The binder covers a patch of β-strands and neighbouring loops on a DUF2513 domain-containing protein from Bacillus. This surface is chemically mixed, with acidic side chains and small polar residues lying beside a tryptophan and an isoleucine. The binder is a nanobody (VHH), and both chains are numbered sequentially, without an antibody numbering scheme. Nothing here has been assayed: all structures and effects on binding are model predictions.

The target sequence is: MKLNHDCVRLLMLEFEEKLGLNDDICLSDIKSSKIADKFGQDETIYCVTKLIETEYLIGSIQRGGNEIWDIIVSSISFSGHEFLDNIRDDGIWKDTKAKISQLASVSLPTVSQVAAAFIKSRIGL

The starting nanobody is: QVQLVESGGGSVQAGGSLRLSCAASGSLSGVKRIGWFRQAPGKEREGVAALRVSNGEPYYANSVKGRFTVSLDNAKNTVYLQMNSLKPEDTALYYCAAIVVNKVRTPSSLVTYYWGQGTQVTVSA

The two are predicted to dock like this:
Amino acid sequence: MKLNHDCVRLLMLEFEEKLGLNDDICLSDIKSSKIADKFGQDETIYCVTKLIETEYLIGSIQRGGNEIWDIIVSSISFSGHEFLDNIRDDGIWKDTKAKISQLASVSLPTVSQVAAAFIKSRIGL
Amino acid sequence: QVQLVESGGGSVQAGGSLRLSCAASGSLSGVKRIGWFRQAPGKEREGVAALRVSNGEPYYANSVKGRFTVSLDNAKNTVYLQMNSLKPEDTALYYCAAIVVNKVRTPSSLVTYYWGQGTQVTVSA
Repeated sequence: MKLNHDCVRLLMLEFEEKLGLNDDICLSDIKSSKIADKFGQDETIYCVTKLIETEYLIGSIQRGGNEIWDIIVSSISFSGHEFLDNIRDDGIWKDTKAKISQLASVSLPTVSQVAAAFIKSRIGL
Repeated sequence: QVQLVESGGGSVQAGGSLRLSCAASGSLSGVKRIGWFRQAPGKEREGVAALRVSNGEPYYANSVKGRFTVSLDNAKNTVYLQMNSLKPEDTALYYCAAIVVNKVRTPSSLVTYYWGQGTQVTVSA
């Protein structure tokens, strides 16, 4: 399954809004989210699992048999916040997607670097 | 650090019932999930039933829904697993588990599993 960058961005924004110091997000929250309504449950869950694996999200994936039994998302990591800050602005995101659209696949760190370059250009650096 | 002691395992015939208990002691700070996992010989450990500590909401593996009930007695810090309509495929070593999240704002927020020693459940045909 290909990683959907729009889904990733919307998930990170949603989690920033919902995660306080004592909160966590579970699999049923992910399945009933507006992001899952837009992209489908399977694509949304896939994106969350990859964000945990890359440590942009701090959490745990609980497996049972061949299925994901539950997910805990506890916080956004420091690197997750850096990524989110680079891609949160709608204009930066539009420009970033346009720049990388010519490529078959681009890693999240590369997406972040392209976004950061547009940020530097906008502020005269 | 949380400590977990299971009891109530044993042998029963198919269709029978058992109730497992798990006494939790020590520091319960940061416990997000508490419940039961099982492992049959030659198989991977799988989730059975657990509670989301924040709201007491139970969740179950599909294979045990409608037959097993997980509950928590807050006064005794004891988690129970009521197992009804037992089948030979329920035969396994049953573990109590607590999932702890240590919230550190640096990149290493830890999600840690604490396990009991396990209690054997054997269901004969």

In the starting complex, R33 of CDR1 forms salt bridges with target D24 and D70 and lies against I72, while binder K32 hydrogen-bonds to the backbone of target N22. Framework F37 and CDR2 residues A50 and Y59 gather around target W69; Y59 also hydrogen-bonds to target D70, and binder R52 rests on target C26. In CDR3, I99, V101, V111 and Y113 meet the target strands, and K103 hydrogen-bonds to the target backbone. Each mutant is made from, and compared with, the best design so far, called the parent sequence.

Introduced together into the binder, R52->S and K103->M give a lower predicted affinity. S52 gives up the contact with target C26, and methionine, lacking an amino group, cannot replace the hydrogen bonds from K103 to the backbone of target G20, L21, D23 and S74. The binder shifts, also losing the salt bridge from its R33 to target D24. Either mutation could be responsible.

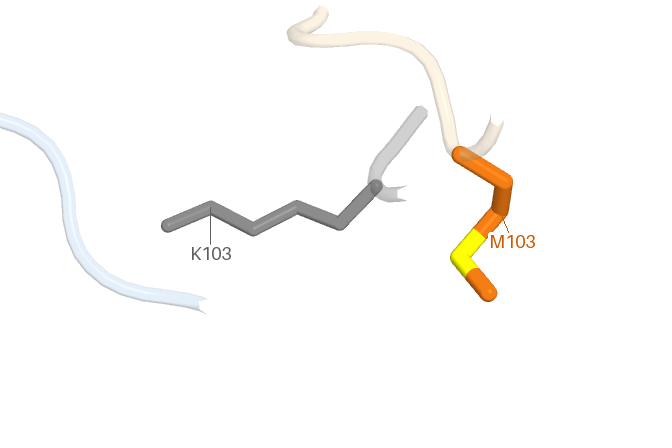
Binder mutation K103->M, with the earlier binder superposed on the new pose, the old side chain gray and the new one orange; target residues, blue in close-ups, are here too distant to be drawn. Throughout, dashed lines are the polar contacts of just the one model drawn; a bond that most other predictions lack is treated as absent in the text.

By the model's reckoning, the mutant carrying R52->K and I99->L binds about as well as the parent sequence. K52 stays against target C26 and adds a salt bridge to target D29, whereas L99 only grazes target Q62 and loses the contact with I72. Gains and losses appear to balance as the binder repositions, and neither mutation is retained.

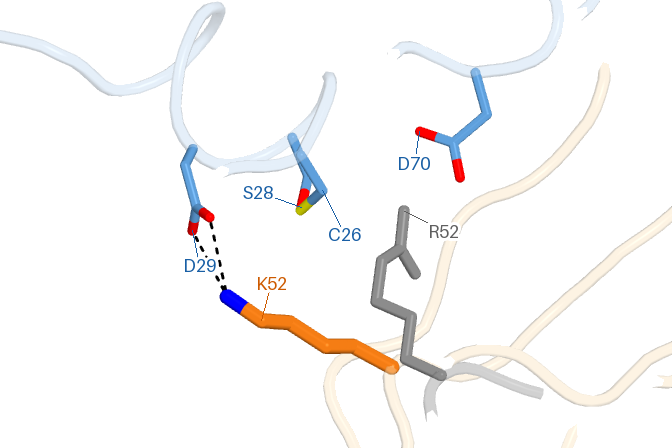
Binder mutation R52->K beside target C26, S28, D29 and D70.

R52->P is predicted to make the nanobody a looser binder than the parent sequence. The arginine that lay against target C26 is gone, and the model cannot place the mutant reliably. Proline removes a long, charged side chain and restricts the backbone, so the cost may lie in the lost contact or in the shape of CDR2.

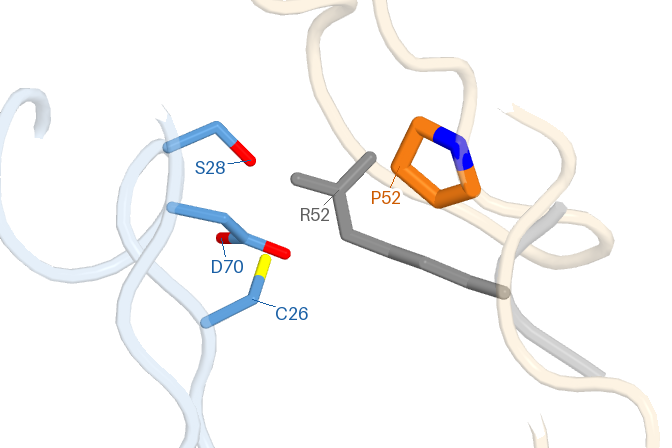
Binder mutation R52->P with target C26, S28 and D70.

Modelled binding deteriorates sharply after R33->Y and R52->Y. No dependable complex emerges, so the new contacts are unknown. Tyrosine cannot reproduce the salt bridges from R33 to target D24 and D70, and exchanging flexible cations for rigid rings may suit this acidic patch poorly, although the effects of the two mutations cannot be separated.

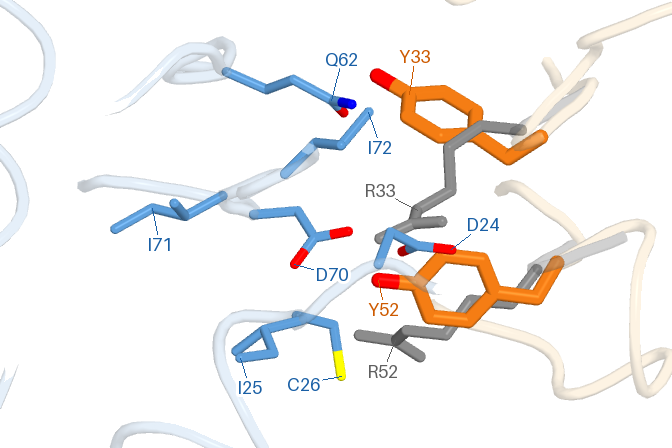
Binder mutations R33->Y and R52->Y, superposed on the earlier pose, near target D24, C26, Q62, D70 and I72.

The mutations K32->Y and R33->M give an improved predicted affinity. Where K32 reached the backbone of target N22, Y32 lies against target Q62, D70 and I72 and hydrogen-bonds to Q62 and D70. A ring bearing a hydroxyl plausibly suits this partly polar, partly aliphatic surface. M33 gives up the arginine's salt bridges and touches target Q62.

The binder also moves, bringing its G47 into a backbone hydrogen bond with target G65 and its N62 against target E67, while its F37 leaves target W69. In this arrangement binder R52 forms a salt bridge with target D70. The gain cannot be assigned to either mutation alone, and both enter the parent sequence.

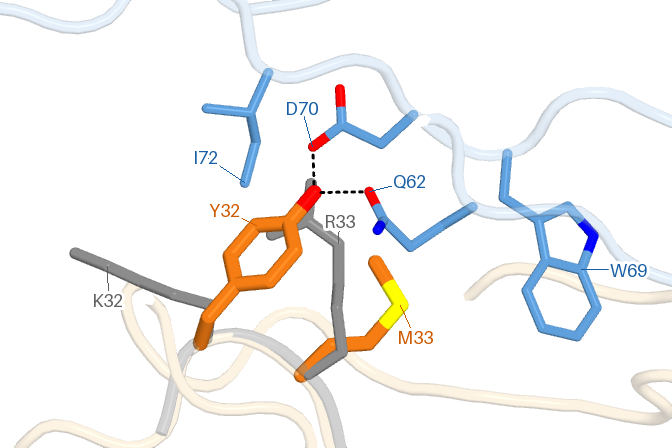
Binder mutations K32->Y and R33->M with target Q62, W69, D70 and I72, the earlier binder superposed on the new pose.

The model rates the M33->R and R52->K mutant a far weaker binder than this new parent sequence. R33 takes over the salt bridge to target D70, while K52 loses it and merely brushes target C26. Binder Y32 is no longer seated against target Q62 and D70, which suggests that the restored arginine competes with it for this patch. R52->K was tolerated in an earlier pair, but R52 then had no salt bridge to lose.

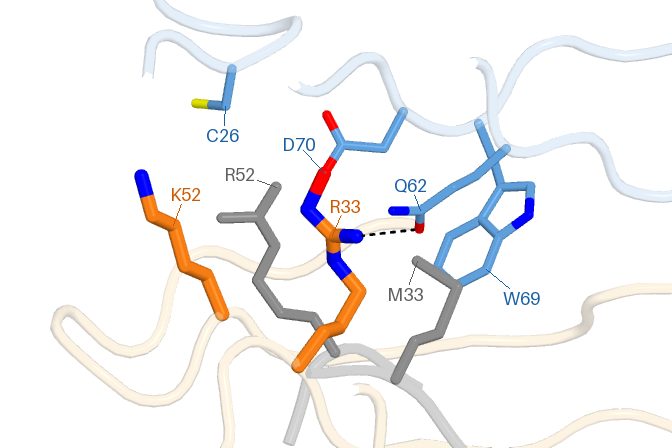
Binder mutations M33->R and R52->K among target C26, Q62, W69 and D70.

A50->P, in CDR2, is expected to loosen binding. Proline touches target W69 as alanine did, and binder F37 returns to that tryptophan, but binder Y32 and M33 both lose their hold on target Q62. The penalty therefore seems indirect, with a change in CDR2 disturbing the fit of CDR1.

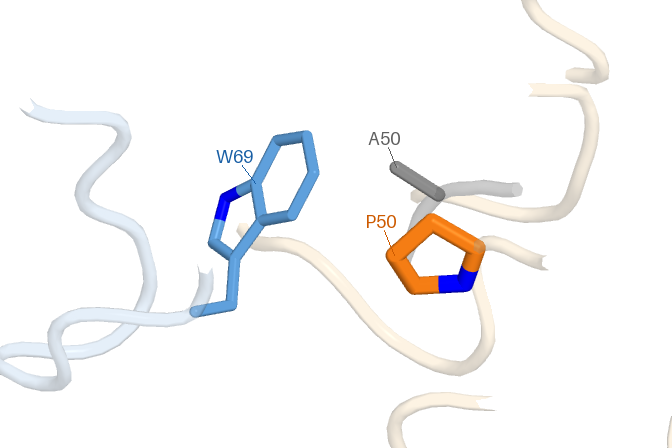
Binder mutation A50->P next to target W69.

Computed binding falls steeply after L110->W in CDR3. In the parent sequence the leucine nestles against target G59, S60, I72 and S74, whereas the mutant has no well-defined position on the target. The indole is probably too large for a site so close to the target strands.

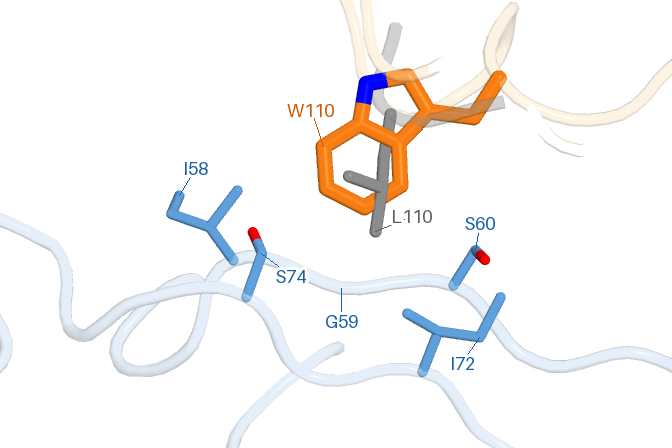
Binder mutation L110->W with target I58, G59, S60, I72 and S74.

Introduced at the same position, L110->N raises the predicted affinity. Asparagine keeps the leucine's contact with target G59 and S74, and adds hydrogen bonds to the backbone of target S60 and I72 and to the side chains of S60 and S74. It is close to leucine in size, but its amide both donates and accepts hydrogen bonds, and so appears to satisfy polar groups that leucine could only cover. N110 joins Y32 and M33 in the parent sequence.

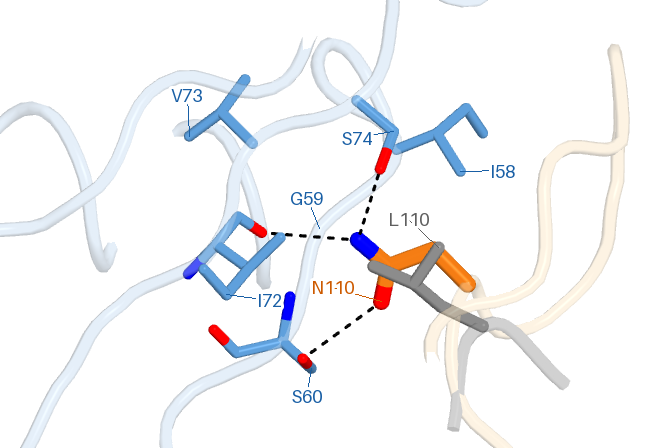
Binder mutation L110->N with target I58, G59, S60, I72, V73 and S74.

According to the model, the K103->N mutant is a weaker binder than the parent sequence. By this stage the CDR3 lysine makes no persistent contact with the target, and neither does its replacement, so local contacts do not explain the result. The binder does shift, bringing its M33 and F37 onto target W69 while its G47 and N62 part from target G65 and E67.

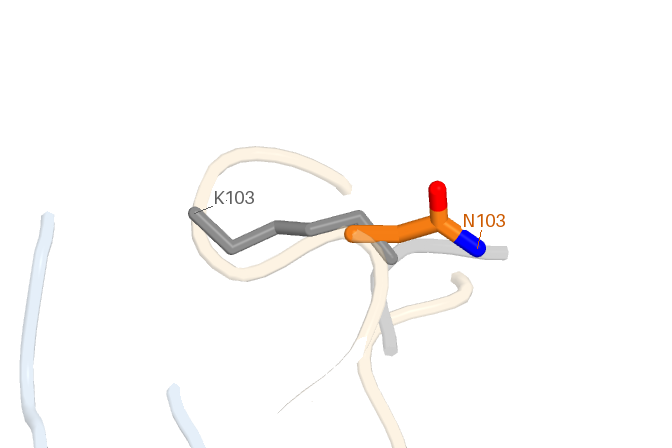
Binder mutation K103->N, the earlier binder superposed on the new pose, with no target residue near enough to be drawn.

M33->R and R52->K, now made in the presence of N110, are predicted to yield a much looser binder. The salt bridge to target D70 again passes from binder position 52 to 33, leaving K52 only skimming target C26. R33 also hydrogen-bonds to target Q62, but binder V111 lifts away from target S60. It seems to matter which residue pairs with the aspartate, although the two mutations remain confounded.

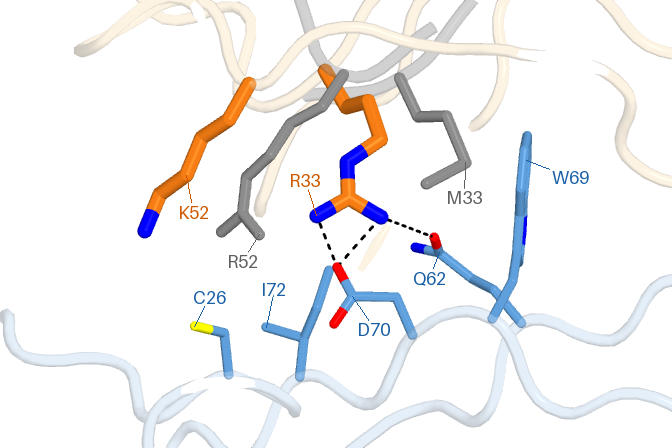
Binder mutations M33->R and R52->K with target C26, Q62, W69, D70 and I72.

Predicted binding worsens greatly after Y59->W in CDR2 and Y113->H in CDR3. In the parent sequence Y59 leans on target W69 and Y113 is at the edge of contact with target Q62; the mutant cannot be placed with confidence. A larger ring at position 59 may crowd the target tryptophan, but a contribution from the histidine cannot be excluded.

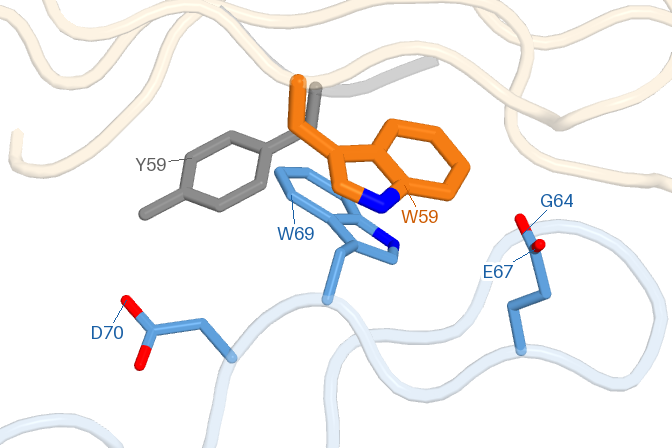
Binder mutation Y59->W near target G64, E67, W69 and D70.

Together, N110->K and Y113->W severely compromise the computed affinity. The model settles on no reliable arrangement. A long lysine, whose amino group only donates hydrogen bonds, is unlikely to reproduce the compact network between N110 and target S60, I72 and S74, and the tryptophan may add unwelcome bulk near target Q62.

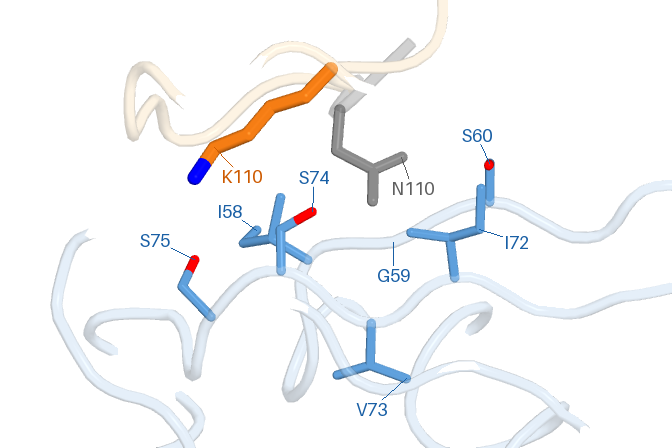
Binder mutation N110->K with target I58 to S60 and I72 to S75.

The model finds the CDR3 mutant bearing T106->F and V111->F far weaker than the parent sequence. T106 had only a glancing contact with target I58, and V111 sat against target S60. With no trustworthy complex for the mutant, one can only infer that aromatic rings in place of small β-branched residues overfill the interface or reshape the loop.

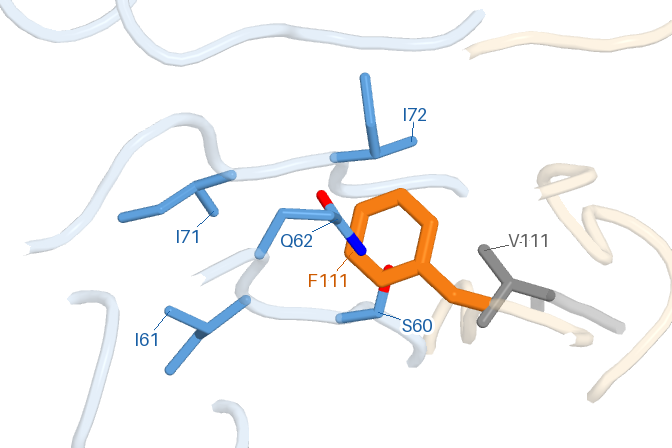
Binder mutation V111->F, superposed on the earlier pose, near target S60, I61, Q62, I71 and I72.

K103->P is expected to loosen binding drastically. The lysine has no stable target contact to lose, yet the mutant lacks a convincing bound position. Proline may force CDR3 out of the conformation that presents N110. Since asparagine also fares poorly here, the lysine's charge or its influence on the loop may matter as well.

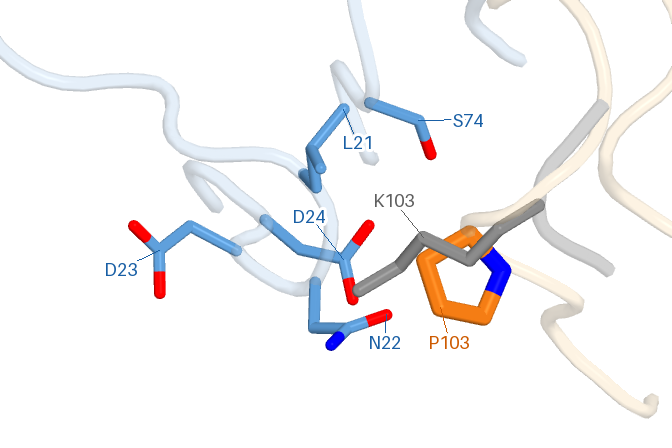
Binder mutation K103->P, superposed on the earlier pose, with target L21, N22, D23, D24 and S74.

Modelled binding declines sharply after Y32->Q and N110->G. These mutations remove the ring that lies on target Q62, D70 and I72 and the amide that bonds to target S60, I72 and S74, and the resulting complex is too uncertain to interpret. The outcome is consistent with these side chains acting as anchors, without showing which loss costs more.

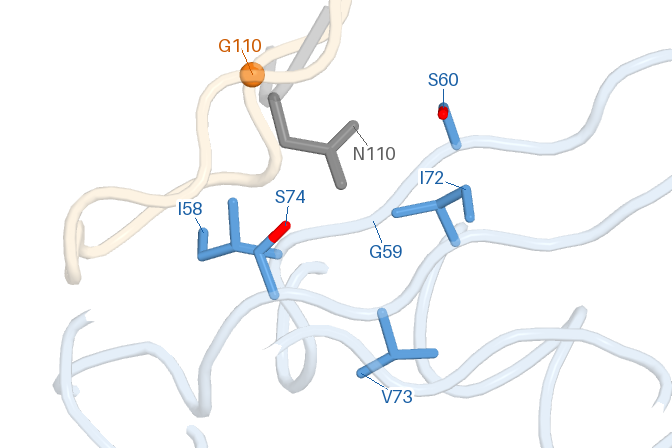
Binder mutation N110->G, superposed on the earlier pose, with target I58 to S60 and I72 to S74.

Introduced into CDR3, V101->I and R105->K improve the predicted affinity. V101 scarcely reached target D24 and I72, whereas isoleucine, larger by one carbon, packs against I72. R105 made only marginal contact with target I58, whereas K105 forms a salt bridge with target D24 and lies along S74. Each conservative change thus appears to turn a peripheral residue into a useful one, though their shares of the gain are unknown. Both are retained.

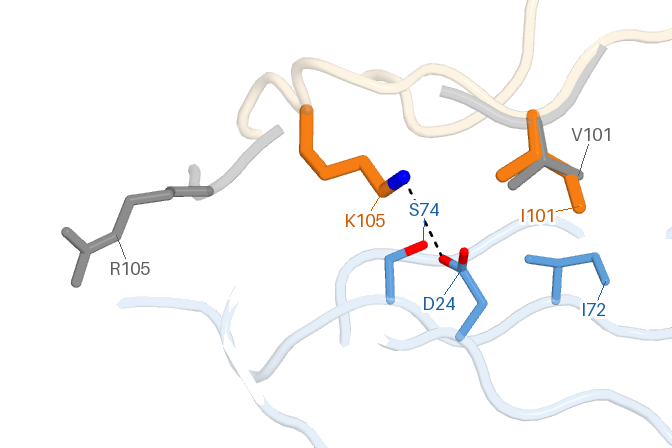
Binder mutations V101->I and R105->K with target D24, I72 and S74, the earlier binder superposed on the new pose.

The best design overall carries K32->Y, R33->M, V101->I, R105->K and L110->N. It is predicted to bind far better than the starting nanobody, and its interface is modelled with confidence.

Its sequence is: QVQLVESGGGSVQAGGSLRLSCAASGSLSGVYMIGWFRQAPGKEREGVAALRVSNGEPYYANSVKGRFTVSLDNAKNTVYLQMNSLKPEDTALYYCAAIVINKVKTPSSNVTYYWGQGTQVTVSA

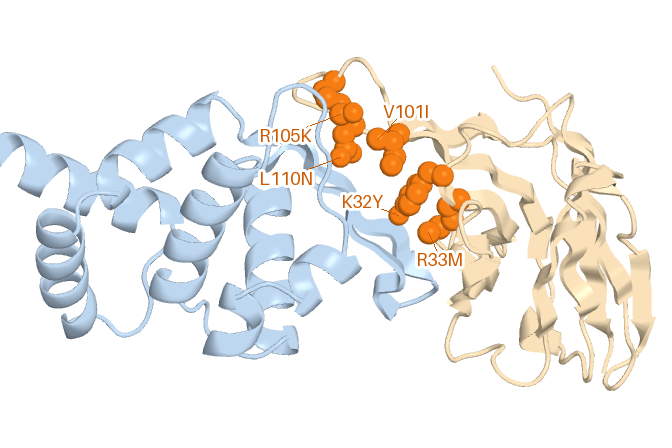
The whole final complex, with the target pale blue, the binder pale orange and the side chains that differ from the start shown as orange spheres.

For this target, the predictions favor a binder that combines close packing with well-placed polar groups. The clearest case is a compact amide at binder position 110, hydrogen-bonded to the strands at target S60, I72 and S74. They also favor tyrosine at 32 with methionine at 33 over target Q62, D70 and I72, and isoleucine at 101 with lysine at 105 to meet target I72 and D24, each supported only as a pair. The rest of the modelled interface relies on binder R52 pairing with target D70, binder A50 and Y59 against target W69, binder V111 on target S60, and framework G47 and N62 at target G65 and E67.

The predictions disfavor tryptophan at binder position 110, proline at 50, 52 or 103, and arginine at 33 combined with lysine at 52 once Y32 is present. Larger aromatic residues at 59, 106, 111 and 113 are suspect, though seen only in double mutants. Binder K103 is best kept, even though it no longer holds the target directly.